# Mutating a minibinder against peptidyl-tRNA hydrolase

The target was peptidyl-tRNA hydrolase from Hymenoptera.

Target sequence: MVIVVRSDLPMGKGKTAAQCAHAALECCRQTLNNKKKQLMFESWLRCGQPKIVVKIPNEEELLILAGKAERAGLITAIIKDAGITQLKPGTVTVVGIGPGFNETIDSLTSRLKLL

Starting binder sequence: QTEIERARELVRRAVAAARARPPDSPESKRRRAEELADALYYLGRKYPGVFTPEERALVEALSRTSDAERSERLLEQLARRLSQ

All structures and binding effects described here were predicted by a model, not measured in a laboratory.

## 1. E to M at position 35

In the starting design, the first incumbent, E35 on the binder's second helix rested against target I64. Changing it to methionine was expected to hurt badly. The model could not place the mutant on the target with confidence. Although methionine is a natural partner for isoleucine, this site may prefer a polar or acidic residue.

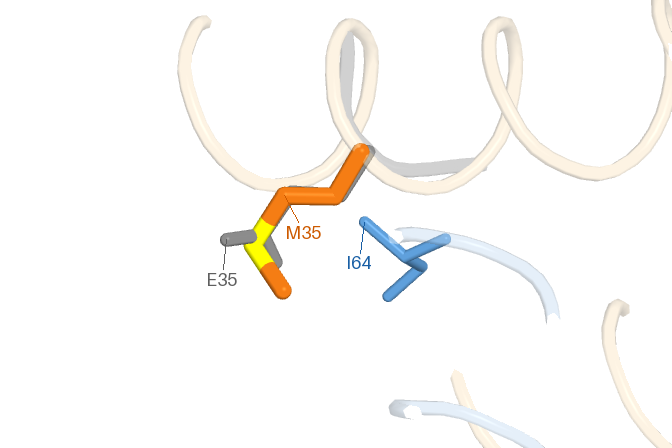
E to M at position 35 near target I64, overlaid on the incumbent's pose, with the old side chain gray, the new one orange and target residues blue. These views use one predicted model apiece and draw its polar contacts as dashes; the text follows the consensus of the predictions, so the two can differ.

## 2. S to G at position 63

S63, on the binder's third helix, formed a hydrogen bond with target R71. Glycine brought a large predicted loss. It kept no steady contact with the target, presumably because it lacks serine's hydroxyl, and its flexibility may also have loosened the helix.

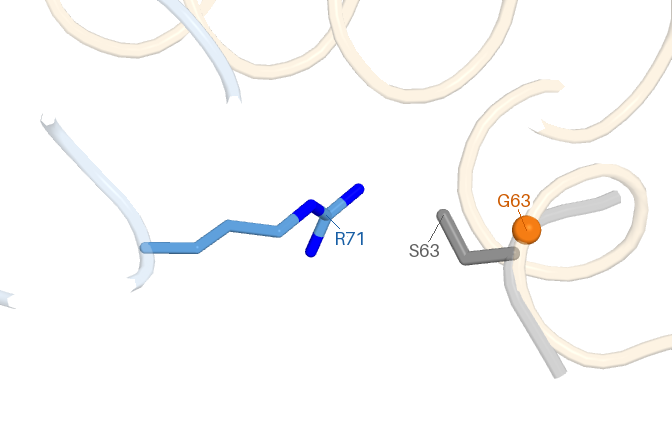
S to G at position 63, with target R71.

## 3. R to P at position 13

The binder's first helix carried R13, which made a salt bridge with target E59. With proline there, the design was far less likely to bind, by the model. No reliable pose emerged. Proline cannot donate a backbone hydrogen bond, so it probably distorted the helix as well as removing the charge.

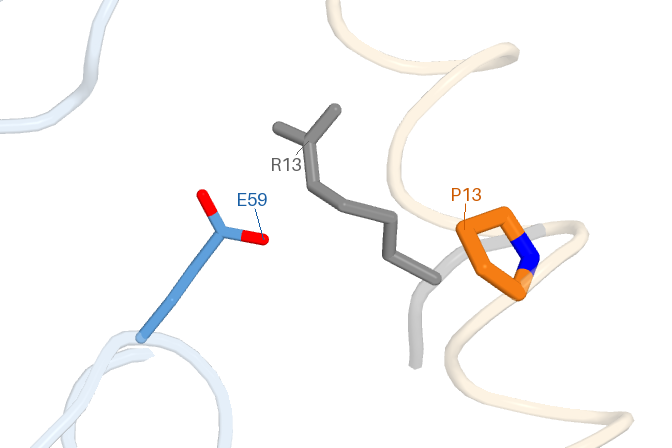
R to P at position 13, overlaid on the incumbent's pose beside target E59.

## 4. E to D at position 35

This mutation shortened binder E35, which lay against target I64, by one carbon. The result was a predicted gain, and the mutant became the incumbent. D35 still touched I64 and added a salt bridge to target K68. In this design, the shorter side chain may have held its charge in a better place to meet the lysine.

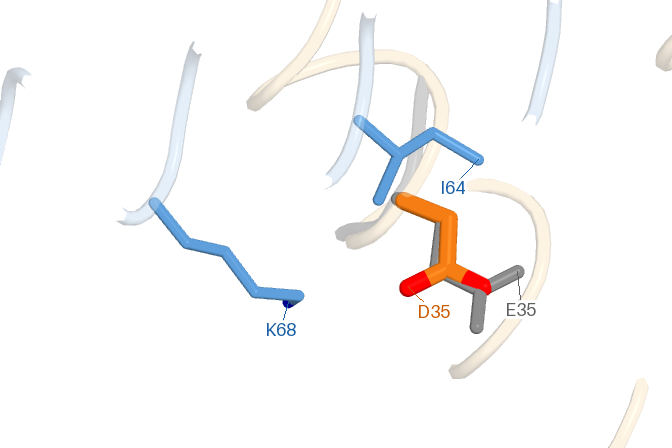
E to D at position 35, with target I64 and K68.

## 5. S to E at position 63

Glutamate replaced binder S63, the hydrogen-bond partner of target R71. Predicted binding was essentially unchanged, so the incumbent kept serine. E63 formed a salt bridge with the same arginine. One polar link apparently stood in for another, perhaps because the cost of ordering and desolvating a longer, charged side chain offset the added attraction.

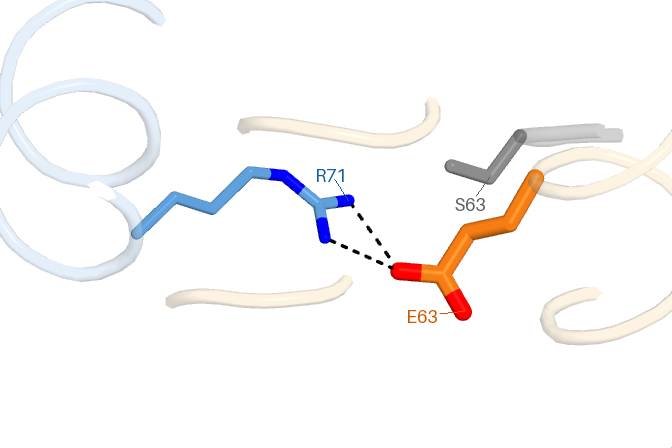
S to E at position 63, beside target R71.

## 6. Y to P at position 42 and S to W at position 63

Y42, on the binder's second helix, lay across target L63, A66, G67, E70, T76 and I78, while binder S63 bonded to target R71. Together, proline and tryptophan were expected to hurt severely. The model settled on no convincing complex. Proline probably disrupted the helix while removing a broad contact, and tryptophan may have been too bulky, but their effects could not be separated.

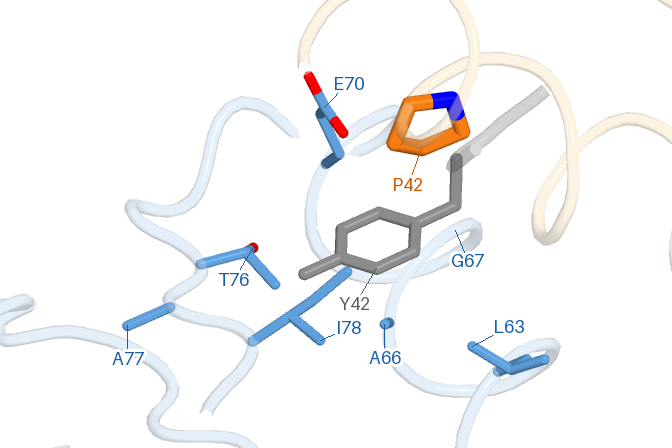
Y to P at position 42, with target L63, A66, G67, E70, T76, A77 and I78.

## 7. R to M at position 13

Methionine took the place of binder R13, which had paired with target E59. A large predicted loss followed. M13 only grazed E59, and elsewhere the hydrogen bond from binder S63 to target R71 disappeared. A hydrophobic side chain probably suited this acidic neighborhood poorly, and no new interaction made up for the missing salt bridge.

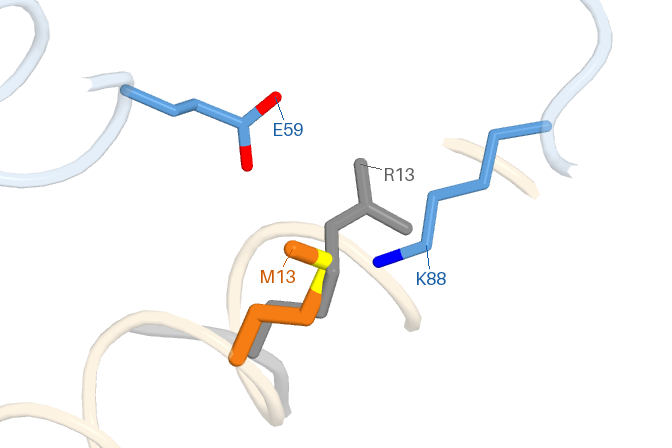
R to M at position 13, with target E59 and K88.

## 8. Y to D at position 41

Y41, on the binder's second helix, leaned on target E70 and R71. By the model, the aspartate mutant was much less likely to bind. Its position on the target became uncertain. An aromatic ring can cover the long stems of charged side chains, whereas aspartate probably gave up that packing and put a negative charge near target E70.

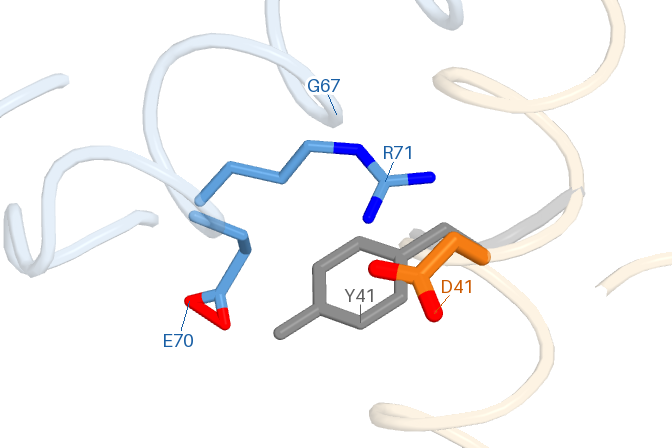
Y to D at position 41, overlaid on the incumbent's pose with target G67, E70 and R71.

## 9. L to A at position 10 and D to N at position 35

L10, on the binder's first helix, packed against target E59 and V92, and binder D35 touched target I64 and paired with K68. The two mutations produced a steep predicted loss. A10 had no lasting target contact, and N35 kept I64 but lost the salt bridge. Binder Y42 and K46 also stopped packing against target T76, and binder S63 lost its bond to target R71. These distant changes suggest that the binder shifted, although either mutation could have been responsible.

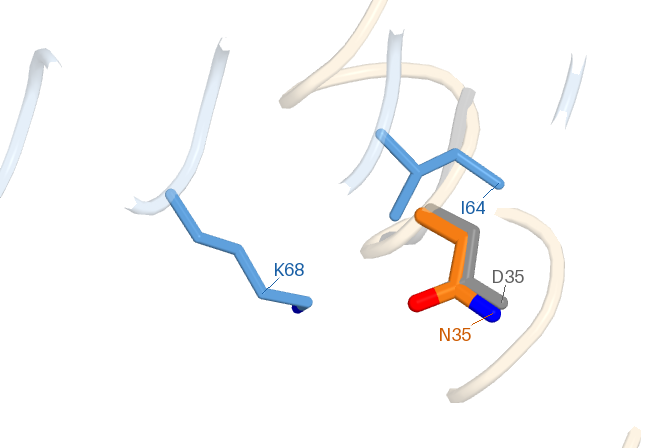
D to N at position 35, with target I64 and K68.

## 10. Y to M at position 42 and K to H at position 46

Binder Y42 covered target L63, A66, G67, E70, T76 and I78. One turn along the helix, K46 made a salt bridge with target E70 and packed against T76, hydrogen bonding to its backbone and side chain. Replacing both was expected to hurt greatly. No dependable binding arrangement was found. Methionine lacks a flat ring and histidine is shorter than lysine and mostly uncharged, so either could have undermined this patch.

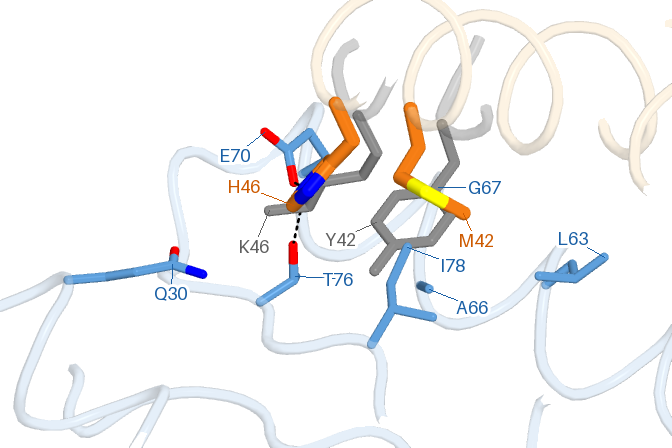
Y to M at position 42 and K to H at position 46, with target Q30, L63, A66, G67, E70, T76 and I78.

## 11. R to Q at position 6 and R to K at position 45

R6, on the binder's first helix, scarcely reached target P89, while R45, on the second, formed a salt bridge with target E70. This mutant was more likely to bind, by the model, and became the incumbent, carrying D35 with it.

Q6 hydrogen bonded to target K80 and nestled against G90, while binder Y47 lost its own bond to K80. K45 touched target E70 without a salt bridge. Neutral glutamine plausibly suited the target lysine better than a like-charged arginine had, but neither mutation was tested alone.

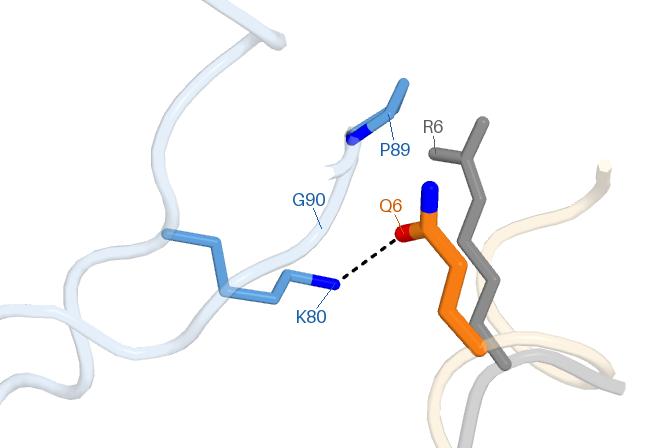
R to Q at position 6, with target K80, P89 and G90.

## 12. A to S at position 39

A39, on the binder's second helix, sat against target L63 and I64. Serine made little difference to predicted binding and was not kept. It touched the same residues, which suggests that a small side chain could fit this hydrophobic spot even when it carried a hydroxyl.

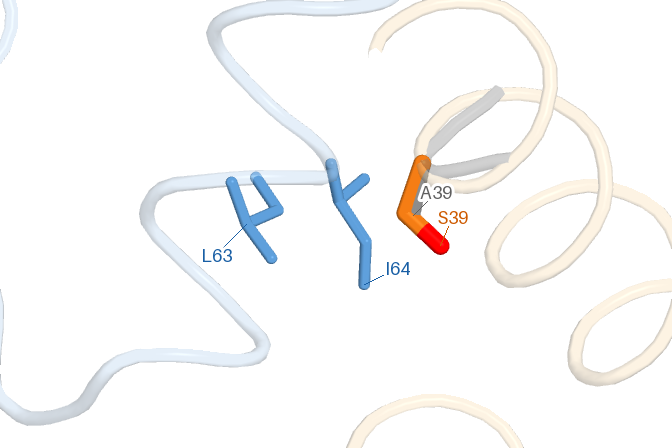
A to S at position 39, with target L63 and I64.

## 13. T to S at position 2

T2 lay in a loop at the binder's amino terminus, with no consistent target contact. The mutation was expected neither to help nor to hurt, and the incumbent stayed. S2 was equally unengaged, so the missing methyl group probably had no role at the interface.

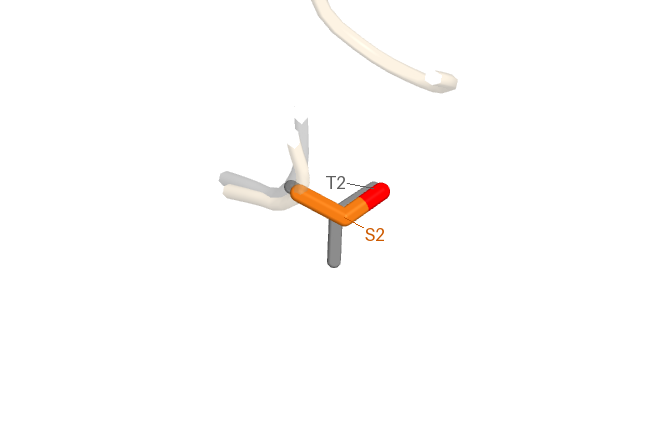
T to S at position 2, with no target residue near enough to draw.

## 14. S to E at position 63 and R to E at position 80

Binder S63 bonded to target R71, whereas R80, on the binder's fourth helix, had no steady partner on the target. Predicted binding held level, and neither glutamate was carried forward. E63 again made a salt bridge with R71, and E80 remained outside the interface. The target arginine seemed to accept a hydroxyl or a carboxylate about equally.

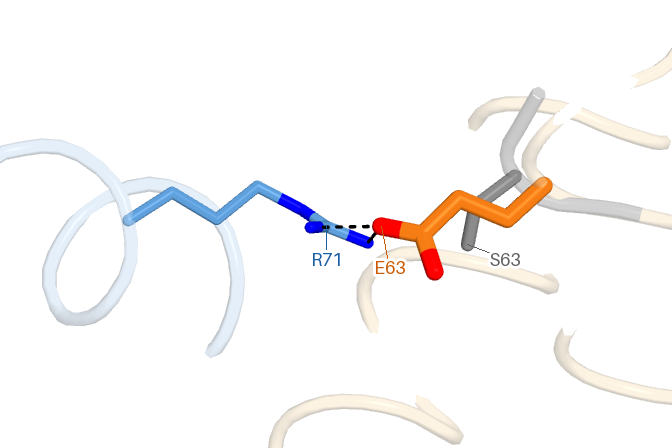
S to E at position 63, with target R71.

## 15. D to E at position 35

This mutation restored the original glutamate in place of binder D35, which touched target I64 and paired with K68. There was no clear predicted gain or loss, so D35 stayed. E35 kept I64 but lacked the salt bridge. The contacts did not explain why aspartate's earlier advantage had faded, though it may have mattered less once the binder carried Q6 and K45.

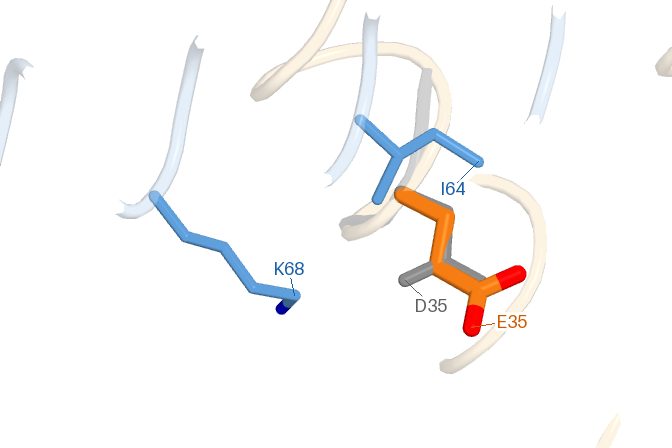
D to E at position 35, with target I64 and K68.

## 16. R to N at position 13

Asparagine replaced binder R13, the salt-bridge partner of target E59. By the model, the mutant was about as likely to bind as the incumbent, which was retained. N13 made only glancing contact with E59, but a new salt bridge joined binder E9 to target K88. That pairing may have compensated, and polar asparagine may have suited the site better than methionine. The comparison was imperfect, because methionine had been tried in an earlier incumbent.

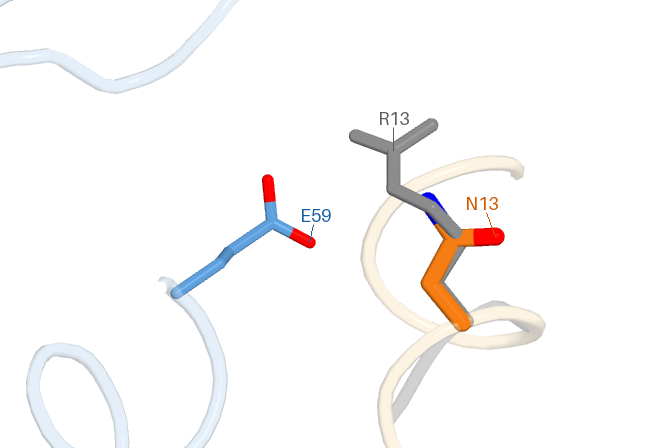
R to N at position 13, with target E59.

## 17. Y to F at position 42 and L to I at position 75

In the incumbent, binder Y42 covered target L63, A66, G67, E70, T76 and I78 and hydrogen bonded to T76. L75, on the binder's fourth helix, made no stable target contact. The pair of mutations was expected to help, and both were kept.

F42 gave up T76 but held the rest of the patch, and binder K46 gained packing against target I78. I75 stayed off the interface. Removing the hydroxyl may have let the ring and the nearby lysine settle more comfortably, although an effect of I75 on the binder's own fold could not be excluded.

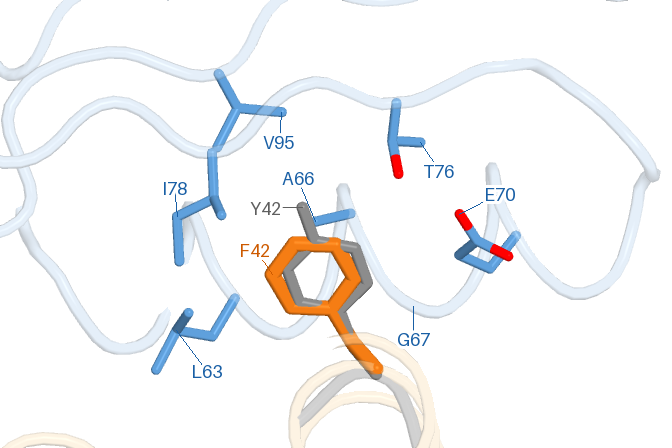
Y to F at position 42, with target L63, A66, G67, E70, T76, I78 and V95.

## The final design and what the predictions favored

Mutant 17 was the best design overall, with a large predicted gain over the start. It carried R to Q at position 6, E to D at position 35, Y to F at position 42, R to K at position 45 and L to I at position 75.

Final binder sequence: QTEIEQARELVRRAVAAARARPPDSPESKRRRAEDLADALYFLGKKYPGVFTPEERALVEALSRTSDAERSERLIEQLARRLSQ

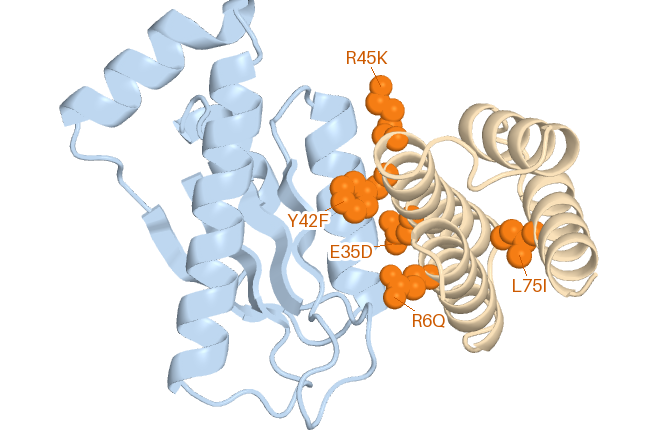
The final complex, with the target pale blue, the binder pale orange and the side chains that differ from the start as orange spheres.

The predictions favored an interface centered on the binder's second helix. Position 42 held an aromatic ring over target L63, A66, G67 and I78, with no need for a hydroxyl. Binder Y41 covered target E70 and R71, and binder K46 linked target E70, T76 and I78. A small residue, alanine or serine, fitted at position 39.

Around that center, the model preferred complementary polar groups: an acid at binder position 35 near target K68, and serine or glutamate at position 63 facing target R71. On the first helix, it favored designs with glutamine at position 6 near target K80, leucine at position 10 against target V92, and arginine or asparagine at position 13 near target E59. Salt bridges from binder E3, R21 and D38 were present at both start and finish, but those positions went untested.

The changes to avoid, by these predictions, were proline in the contacting helices, methionine at the polar positions 13 and 35, glycine at position 63 and aspartate at position 41. Paired mutations that removed the ring at position 42, or that shortened L10 while neutralizing D35, also brought large predicted losses.